Mutations in a minibinder against a DUF6678 family protein

The target is a DUF6678 family protein from Bacillaceae, possibly a single domain of it: MEDYKIKVQQAINERQLSSIMNNTKWRGLQSAVKEEFPITPSFQVKFLLDDFSIPEDFGEENWYSGDWEEGLEPFFAVEWIRVNLKYTSSKGLLLEPEVTDYTDEFIKLLKRLKIPFLKEDNTIRIYGYVRSTDIFS

The starting binder, which serves as the first baseline, is: MSLLDLMRGPEAEEYYREIGKELAKRNPKNKKELRKAFKEIVKKKYGVDKEEIILVQNIFPNKFIKKAREYGLKFV

Structure prediction before any mutation:
Amino acid sequence: MEDYKIKVQQAINERQLSSIMNNTKWRGLQSAVKEEFPITPSFQVKFLLDDFSIPEDFGEENWYSGDWEEGLEPFFAVEWIRVNLKYTSSKGLLLEPEVTDYTDEFIKLLKRLKIPFLKEDNTIRIYGYVRSTDIFS
Amino acid sequence: MSLLDLMRGPEAEEYYREIGKELAKRNPKNKKELRKAFKEIVKKKYGVDKEEIILVQNIFPNKFIKKAREYGLKFV
Repeated sequence: MEDYKIKVQQAINERQLSSIMNNTKWRGLQSAVKEEFPITPSFQVKFLLDDFSIPEDFGEENWYSGDWEEGLEPFFAVEWIRVNLKYTSSKGLLLEPEVTDYTDEFIKLLKRLKIPFLKEDNTIRIYGYVRSTDIFS
Repeated sequence: MSLLDLMRGPEAEEYYREIGKELAKRNPKNKKELRKAFKEIVKKKYGVDKEEIILVQNIFPNKFIKKAREYGLKFV
């Protein structure tokens, strides 16, 4: 674990990154999603030392999708997460799919927690580390 | 050499296979049971602390579940 922490700090330094999250904010987000949010949204996590997200696609089923219990740990290694807030359900073969969008509710939660975010197409992106805060303008 | 380093090294597949096999034997029925089984297996086999177990769990989740499915895990 100590070697992993050292490698993460080296990557932060080499990429000239600044932290914009902390353990309190990550834990606050976890608690709020588990206790208050109407659904358990799926997310991708990108750790600093890997060049892929987990999962790589939201379409991958299943078992760890939206693990708000501990799927964001270790917090110090999280470069970013993407949270999927649009859910499509089929009502039948010949019916139009129903789409439920929880983006506005999630944004309200993030603003209350004072967590910076970016709105992308159908997802919300939350950075653990950034080179510049200009991306939030 | 850390457990994470071994699971990225030339013998990585054997670690995924051994853990996946044990996960299937435990036959967890949901995500909570899966996380508990994973922690018990890894601690028993390798003696690492909870922090390192969670790191490995979160970086390689698909590796272990894919192997567990090959050995008969059905809840997913």

All structures and outcomes here are computed predictions, untested by experiment.

With binder Arg8 changed to Gly, predicted binding suffers. This helix 1 position gives up its salt bridge to target Asp50, and glycine, having no side chain, offers no lasting contact in return. The baseline stands.

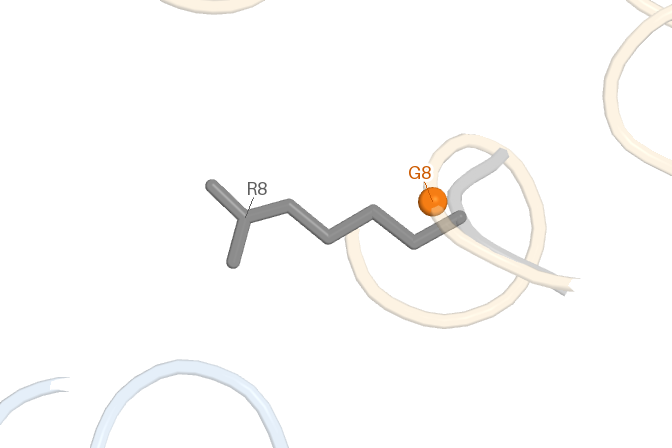
Arg8 to Gly, with the old residue gray and the new orange; target residues, blue in other close-ups, are too distant to appear. These views use one predicted model apiece and draw its polar contacts as dashes; only those that persist from model to model count as bonds in the text.

Introduced into the baseline, Ile54 to Tyr produces a large loss in predicted binding. The isoleucine, in binder helix 4, rests against target Glu73. The variant cannot be placed reliably on the target, so crowding by the larger ring is only a guess.

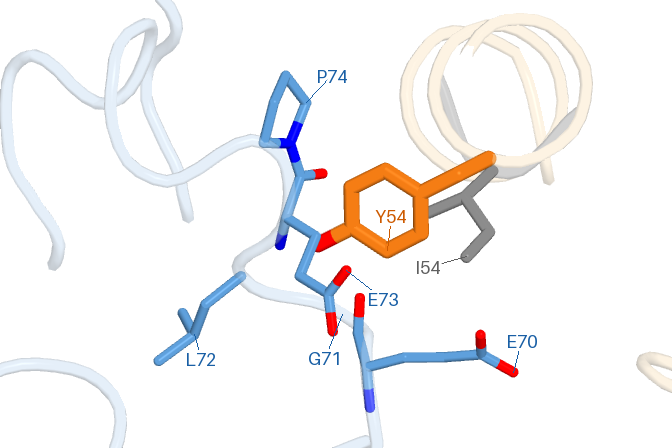
Ile54 to Tyr, overlaid on the earlier pose beside target Glu70 through Pro74.

Swapped into the baseline, Arg8 to Ile boosts predicted binding and is carried forward. The salt bridge to target Asp50 gives way to packing against Asp3, Tyr4 and Lys7 in the target's N-terminal helix. A compact hydrophobic side chain seems to suit that surface.

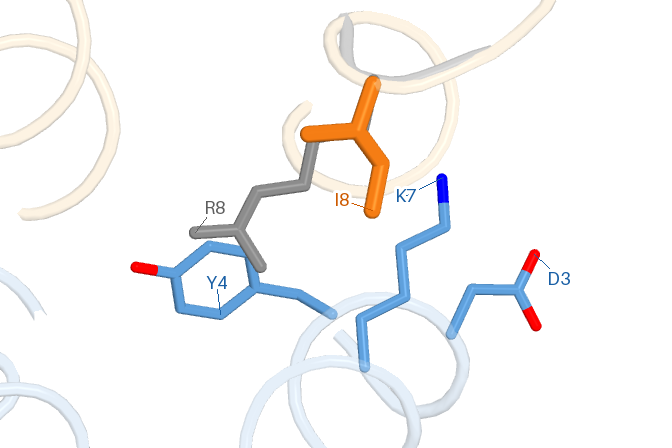
Arg8 to Ile, with target Asp3, Tyr4 and Lys7.

For Leu55 to Phe, modelled binding suffers badly. The leucine, in binder helix 4, lies against target Met1, Glu73 and Pro74. The variant has no dependable bound arrangement, so contacts cannot explain the loss.

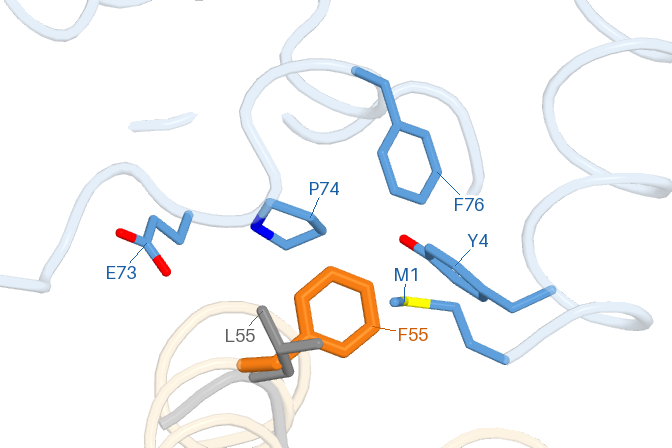
Leu55 to Phe, overlaid on the earlier pose near target Met1, Glu73 and Pro74.

Made in the baseline, Pro61 to Tyr brings a gain in predicted binding and is kept. Proline touches target Ile54, Trp63 and Tyr64; tyrosine retains Ile54 and Tyr64, while neighbouring binder Asn62 gains hydrogen bonds to the backbone of target Phe52 and Ser53. Removing proline's constraint may let helix 4 settle against this loop.

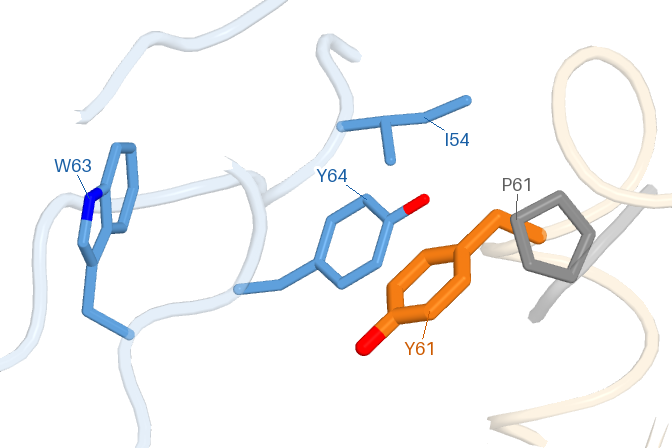
Pro61 to Tyr, with target Ile54, Trp63 and Tyr64.

The Ile8 to Phe mutation severely impairs computed binding. The ring keeps target Tyr4 and Lys7 but trades Asp3 for Leu49, and binder Asp5 and Asn62 lose hydrogen bonds to the target backbone. The added bulk may shift helix 1.

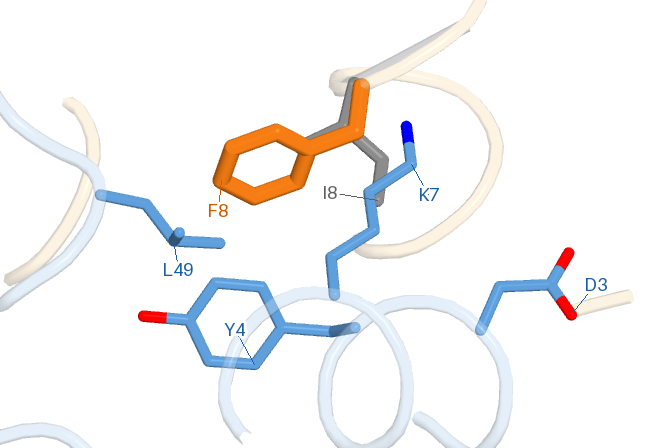
Ile8 to Phe, with target Asp3, Tyr4, Lys7 and Leu49.

In the case of Ile59 to Arg, predicted binding falls steeply. This helix 4 position keeps target Tyr4 but leaves Pro74 for a salt bridge with Asp50, while binder Ser2 and Asp5 lose their hold on target Met1. The charge pair apparently cannot repay the disturbed packing and hydrogen bonding.

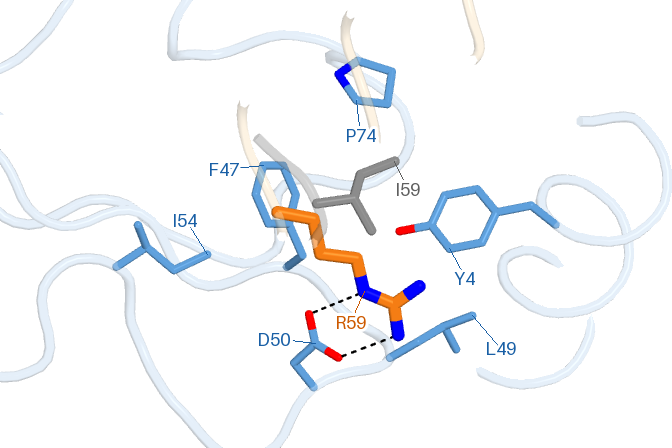
Ile59 to Arg, with target residues including Tyr4, Asp50 and Pro74.

Introduced together, Lys31 to Asn and Ile59 to Val produce a gain in modelled binding, and both join the baseline. In binder helix 3, Asn31 settles against target Trp63 and Tyr64, which lysine only grazes. Valine keeps target Tyr4 and Pro74 and adds Phe47, and binder Phe75 now meets target Trp63. Neither mutation can be credited alone.

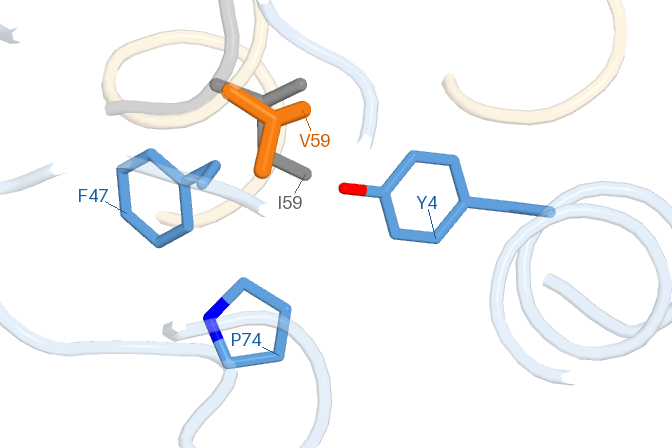
Ile59 to Val, with target Tyr4, Phe47 and Pro74.

Swapped into the baseline, Val59 to Ile and Lys63 to Asn impair predicted binding. Position 59 loses target Phe47, and binder Phe75 loses target Trp63. Binder position 63, in helix 4, makes no persistent contact in either form, which points toward the isoleucine as the cause without isolating it.

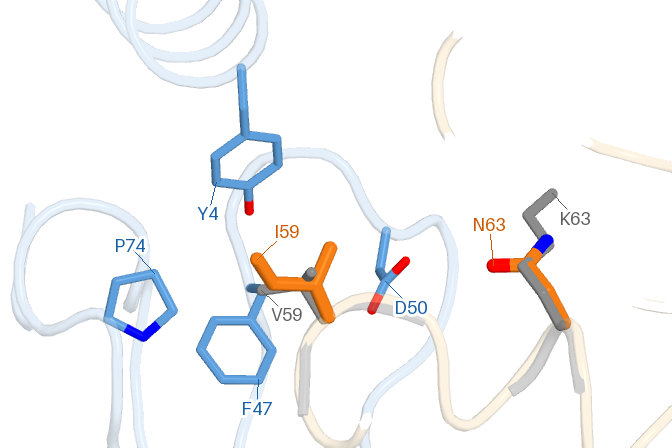
Val59 to Ile and Lys63 to Asn, with target Tyr4, Phe47, Asp50 and Pro74.

With Asn62 to Val, expected binding suffers greatly. The helix 4 asparagine hydrogen bonds to target Asp50 and the backbone of Phe52 and Ser53. Valine merely leans on target Phe52 and Ile54, probably leaving the loop's polar groups without a partner.

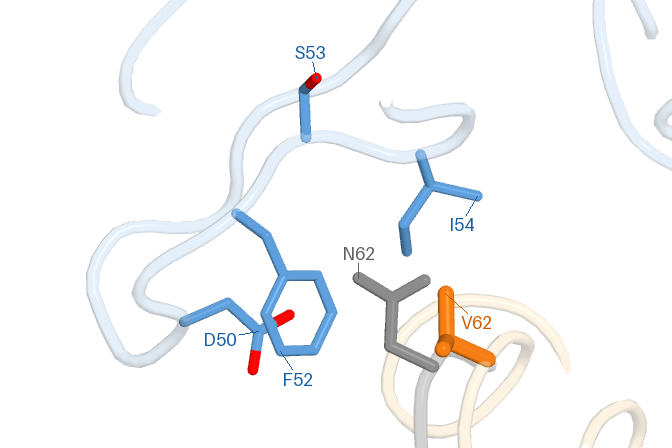
Asn62 to Val, with target Asp50, Phe52, Ser53 and Ile54.

Combined in the baseline, Leu55 to Phe and Tyr61 to Leu produce a loss in predicted binding. Phenylalanine keeps the partners of the leucine it replaces, while position 61 exchanges target Tyr64 for Trp63. Binder Asn62 loses its hydrogen bonds to target Asp50 and Phe52, a plausible cost that cannot be assigned to either mutation alone.

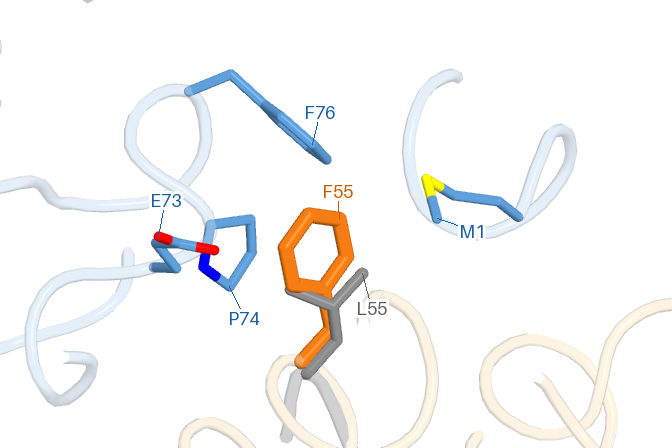
Leu55 to Phe, with target Met1, Glu73, Pro74 and Phe76.

Changing Tyr61 to Arg sharply impairs modelled binding. Arginine holds target Ile54 but loses Tyr64, and binder Asn62 again parts with its hydrogen bonds to target Asp50 and Phe52. The aromatic ring may both pack well and help position its neighbour.

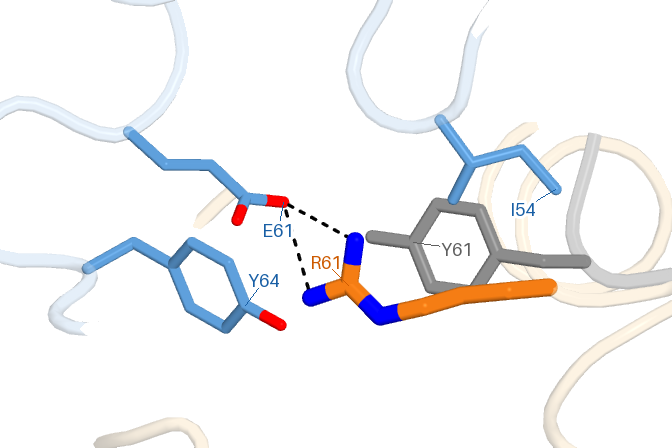
Tyr61 to Arg, with target Ile54, Glu61 and Tyr64.

For Ile8 to Val together with Val59 to Thr, predicted binding declines. The shorter side chain at position 8 loses target Asp3 and a backbone hydrogen bond to Lys7. Threonine keeps target Tyr4, Phe47 and Pro74 but brings a hydroxyl to a largely nonpolar patch. Either mutation could be responsible.

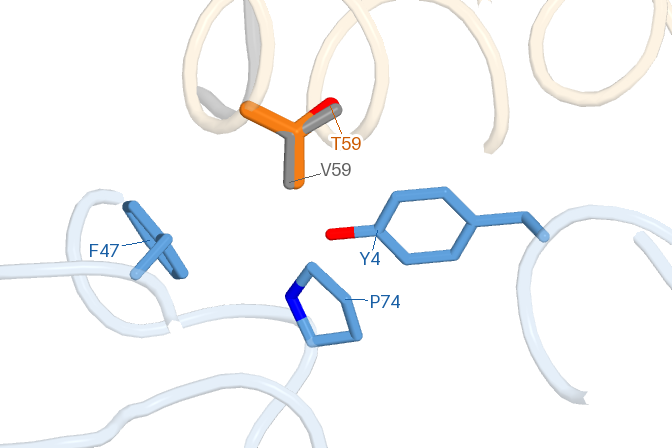
Val59 to Thr, with target Tyr4, Phe47 and Pro74.

Introduced as a pair, Asn31 to Val and Val59 to Tyr cause a large loss in computed binding. No trustworthy pose emerges, so the fate of the old contacts is unknown. Tyrosine may be too large for the space beside target Tyr4, Phe47 and Pro74, but its effect cannot be separated from the change facing Trp63 and Tyr64.

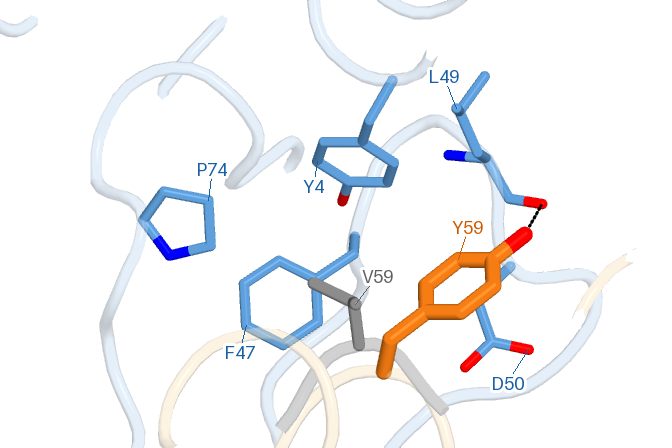
Val59 to Tyr, with target residues including Tyr4, Phe47 and Pro74.

Swapped alone into the present baseline, Leu55 to Phe leaves predicted binding about the same and is not adopted. Both side chains contact target Met1, Glu73 and Pro74. The same mutation is very costly before binder positions 31, 59 and 61 change, so tolerance for the ring appears to depend on the surrounding design.

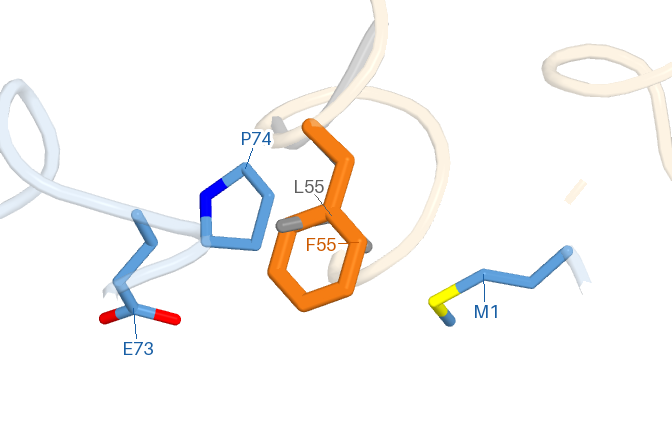
Leu55 to Phe, with target Met1, Glu73 and Pro74.

With Tyr61 to Asp, modelled binding suffers heavily, and the binder's placement becomes uncertain. A short, charged side chain is presumably a poor substitute for a ring lying against target Ile54 and Tyr64.

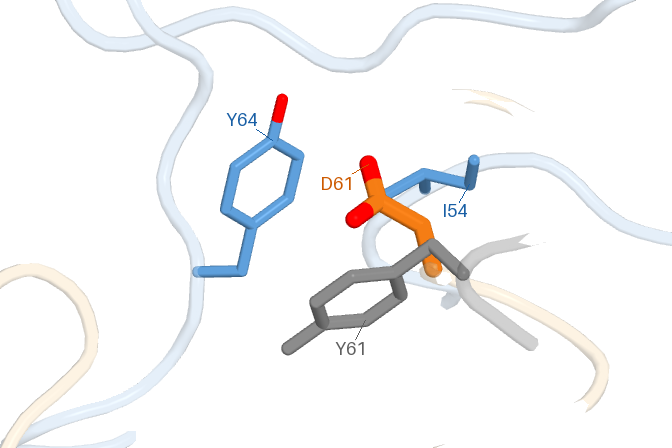
Tyr61 to Asp, overlaid on the earlier pose beside target Ile54 and Tyr64.

Made together in the baseline, Asp5 to Gly and Ile8 to Val bring a loss in predicted binding. Binder Asp5 hydrogen bonds to the target backbone from Met1 through Tyr4, whereas glycine only brushes Met1 and Asp3 and may loosen helix 1. Valine again misses target Asp3. Both mutations could contribute.

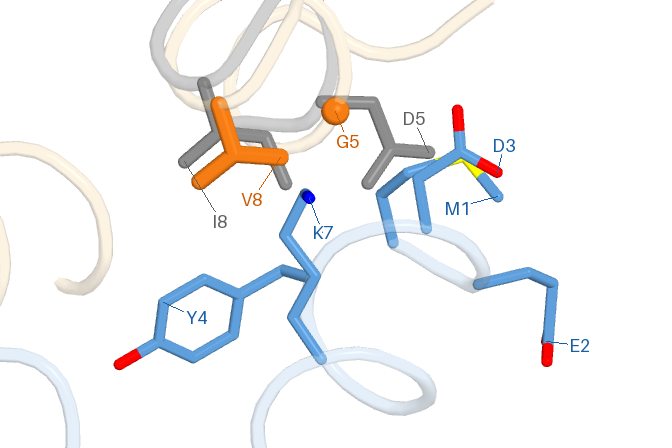
Asp5 to Gly and Ile8 to Val, with target Met1 through Tyr4 and Lys7.

The Leu55 to Ile mutation does not appreciably alter expected binding, and leucine stays. Isoleucine retains target Pro74 but lets go of Met1 and Glu73, suggesting that those contacts add little at this position.

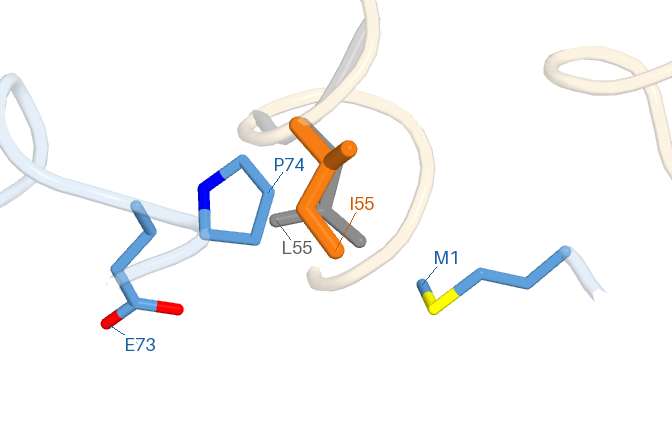
Leu55 to Ile, with target Met1, Glu73 and Pro74.

As for Ile8 to Arg, predicted binding drops sharply. Arginine lies against target Tyr4 and Leu49, abandoning Asp3 and Lys7 without recovering the original salt bridge to Asp50. Binder Asp5 and Asn62 also lose hydrogen bonds, so a long side chain here may unsettle both.

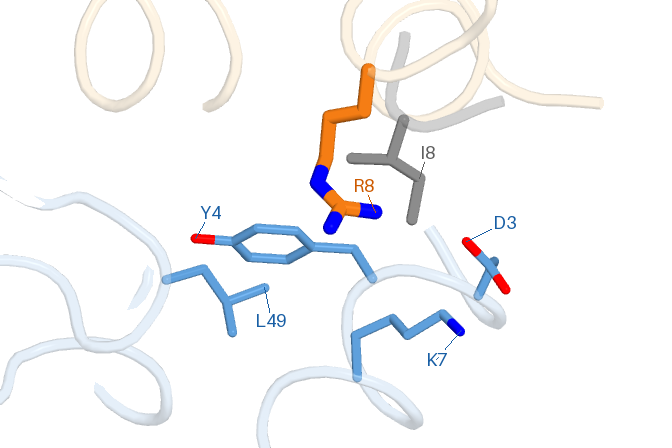
Ile8 to Arg, with target Asp3, Tyr4, Lys7 and Leu49.

The best design carries Arg8 to Ile, Lys31 to Asn, Ile59 to Val and Pro61 to Tyr, and is predicted to bind far better than the start. Its sequence is: MSLLDLMIGPEAEEYYREIGKELAKRNPKNNKELRKAFKEIVKKKYGVDKEEIILVQNVFYNKFIKKAREYGLKFV

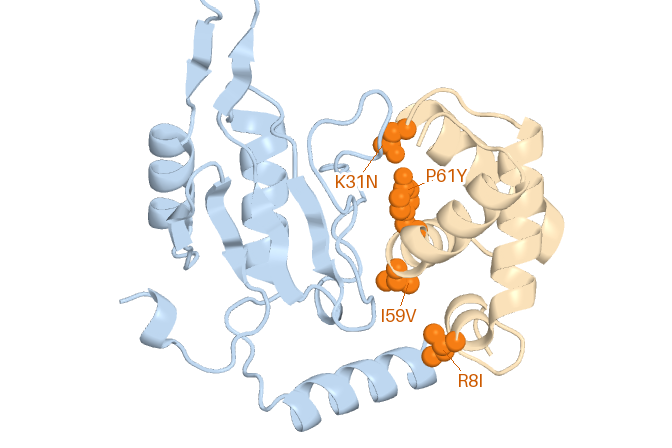
The final complex, with the target pale blue, the binder pale orange and the mutated side chains as orange spheres.

The predictions favor closely fitted hydrophobic side chains alongside polar ones that reach the target's backbone. Binder position 8 does best with isoleucine against the target's N-terminal helix, and position 61 with tyrosine against target Ile54 and Tyr64. Position 59 appears to suit a small nonpolar residue facing target Tyr4, Phe47 and Pro74, though valine's edge over isoleucine rests on paired mutations. Position 62 favors asparagine, which hydrogen bonds to the target loop from Asp50 to Ser53.

With less direct support, the modelled interface also draws on binder Asp5 at the target's N terminus, Asn31 and Phe75 against target Trp63, and the unvaried Arg35, Lys39 and Asn58 around target Glu70. Binder position 55 accepts leucine, isoleucine or phenylalanine in the final setting. The predictions argue against glycine or bulky residues at 8, tyrosine at 54, charged residues at 61, valine at 62, and arginine at 8 or 59, even where it forms a salt bridge with target Asp50.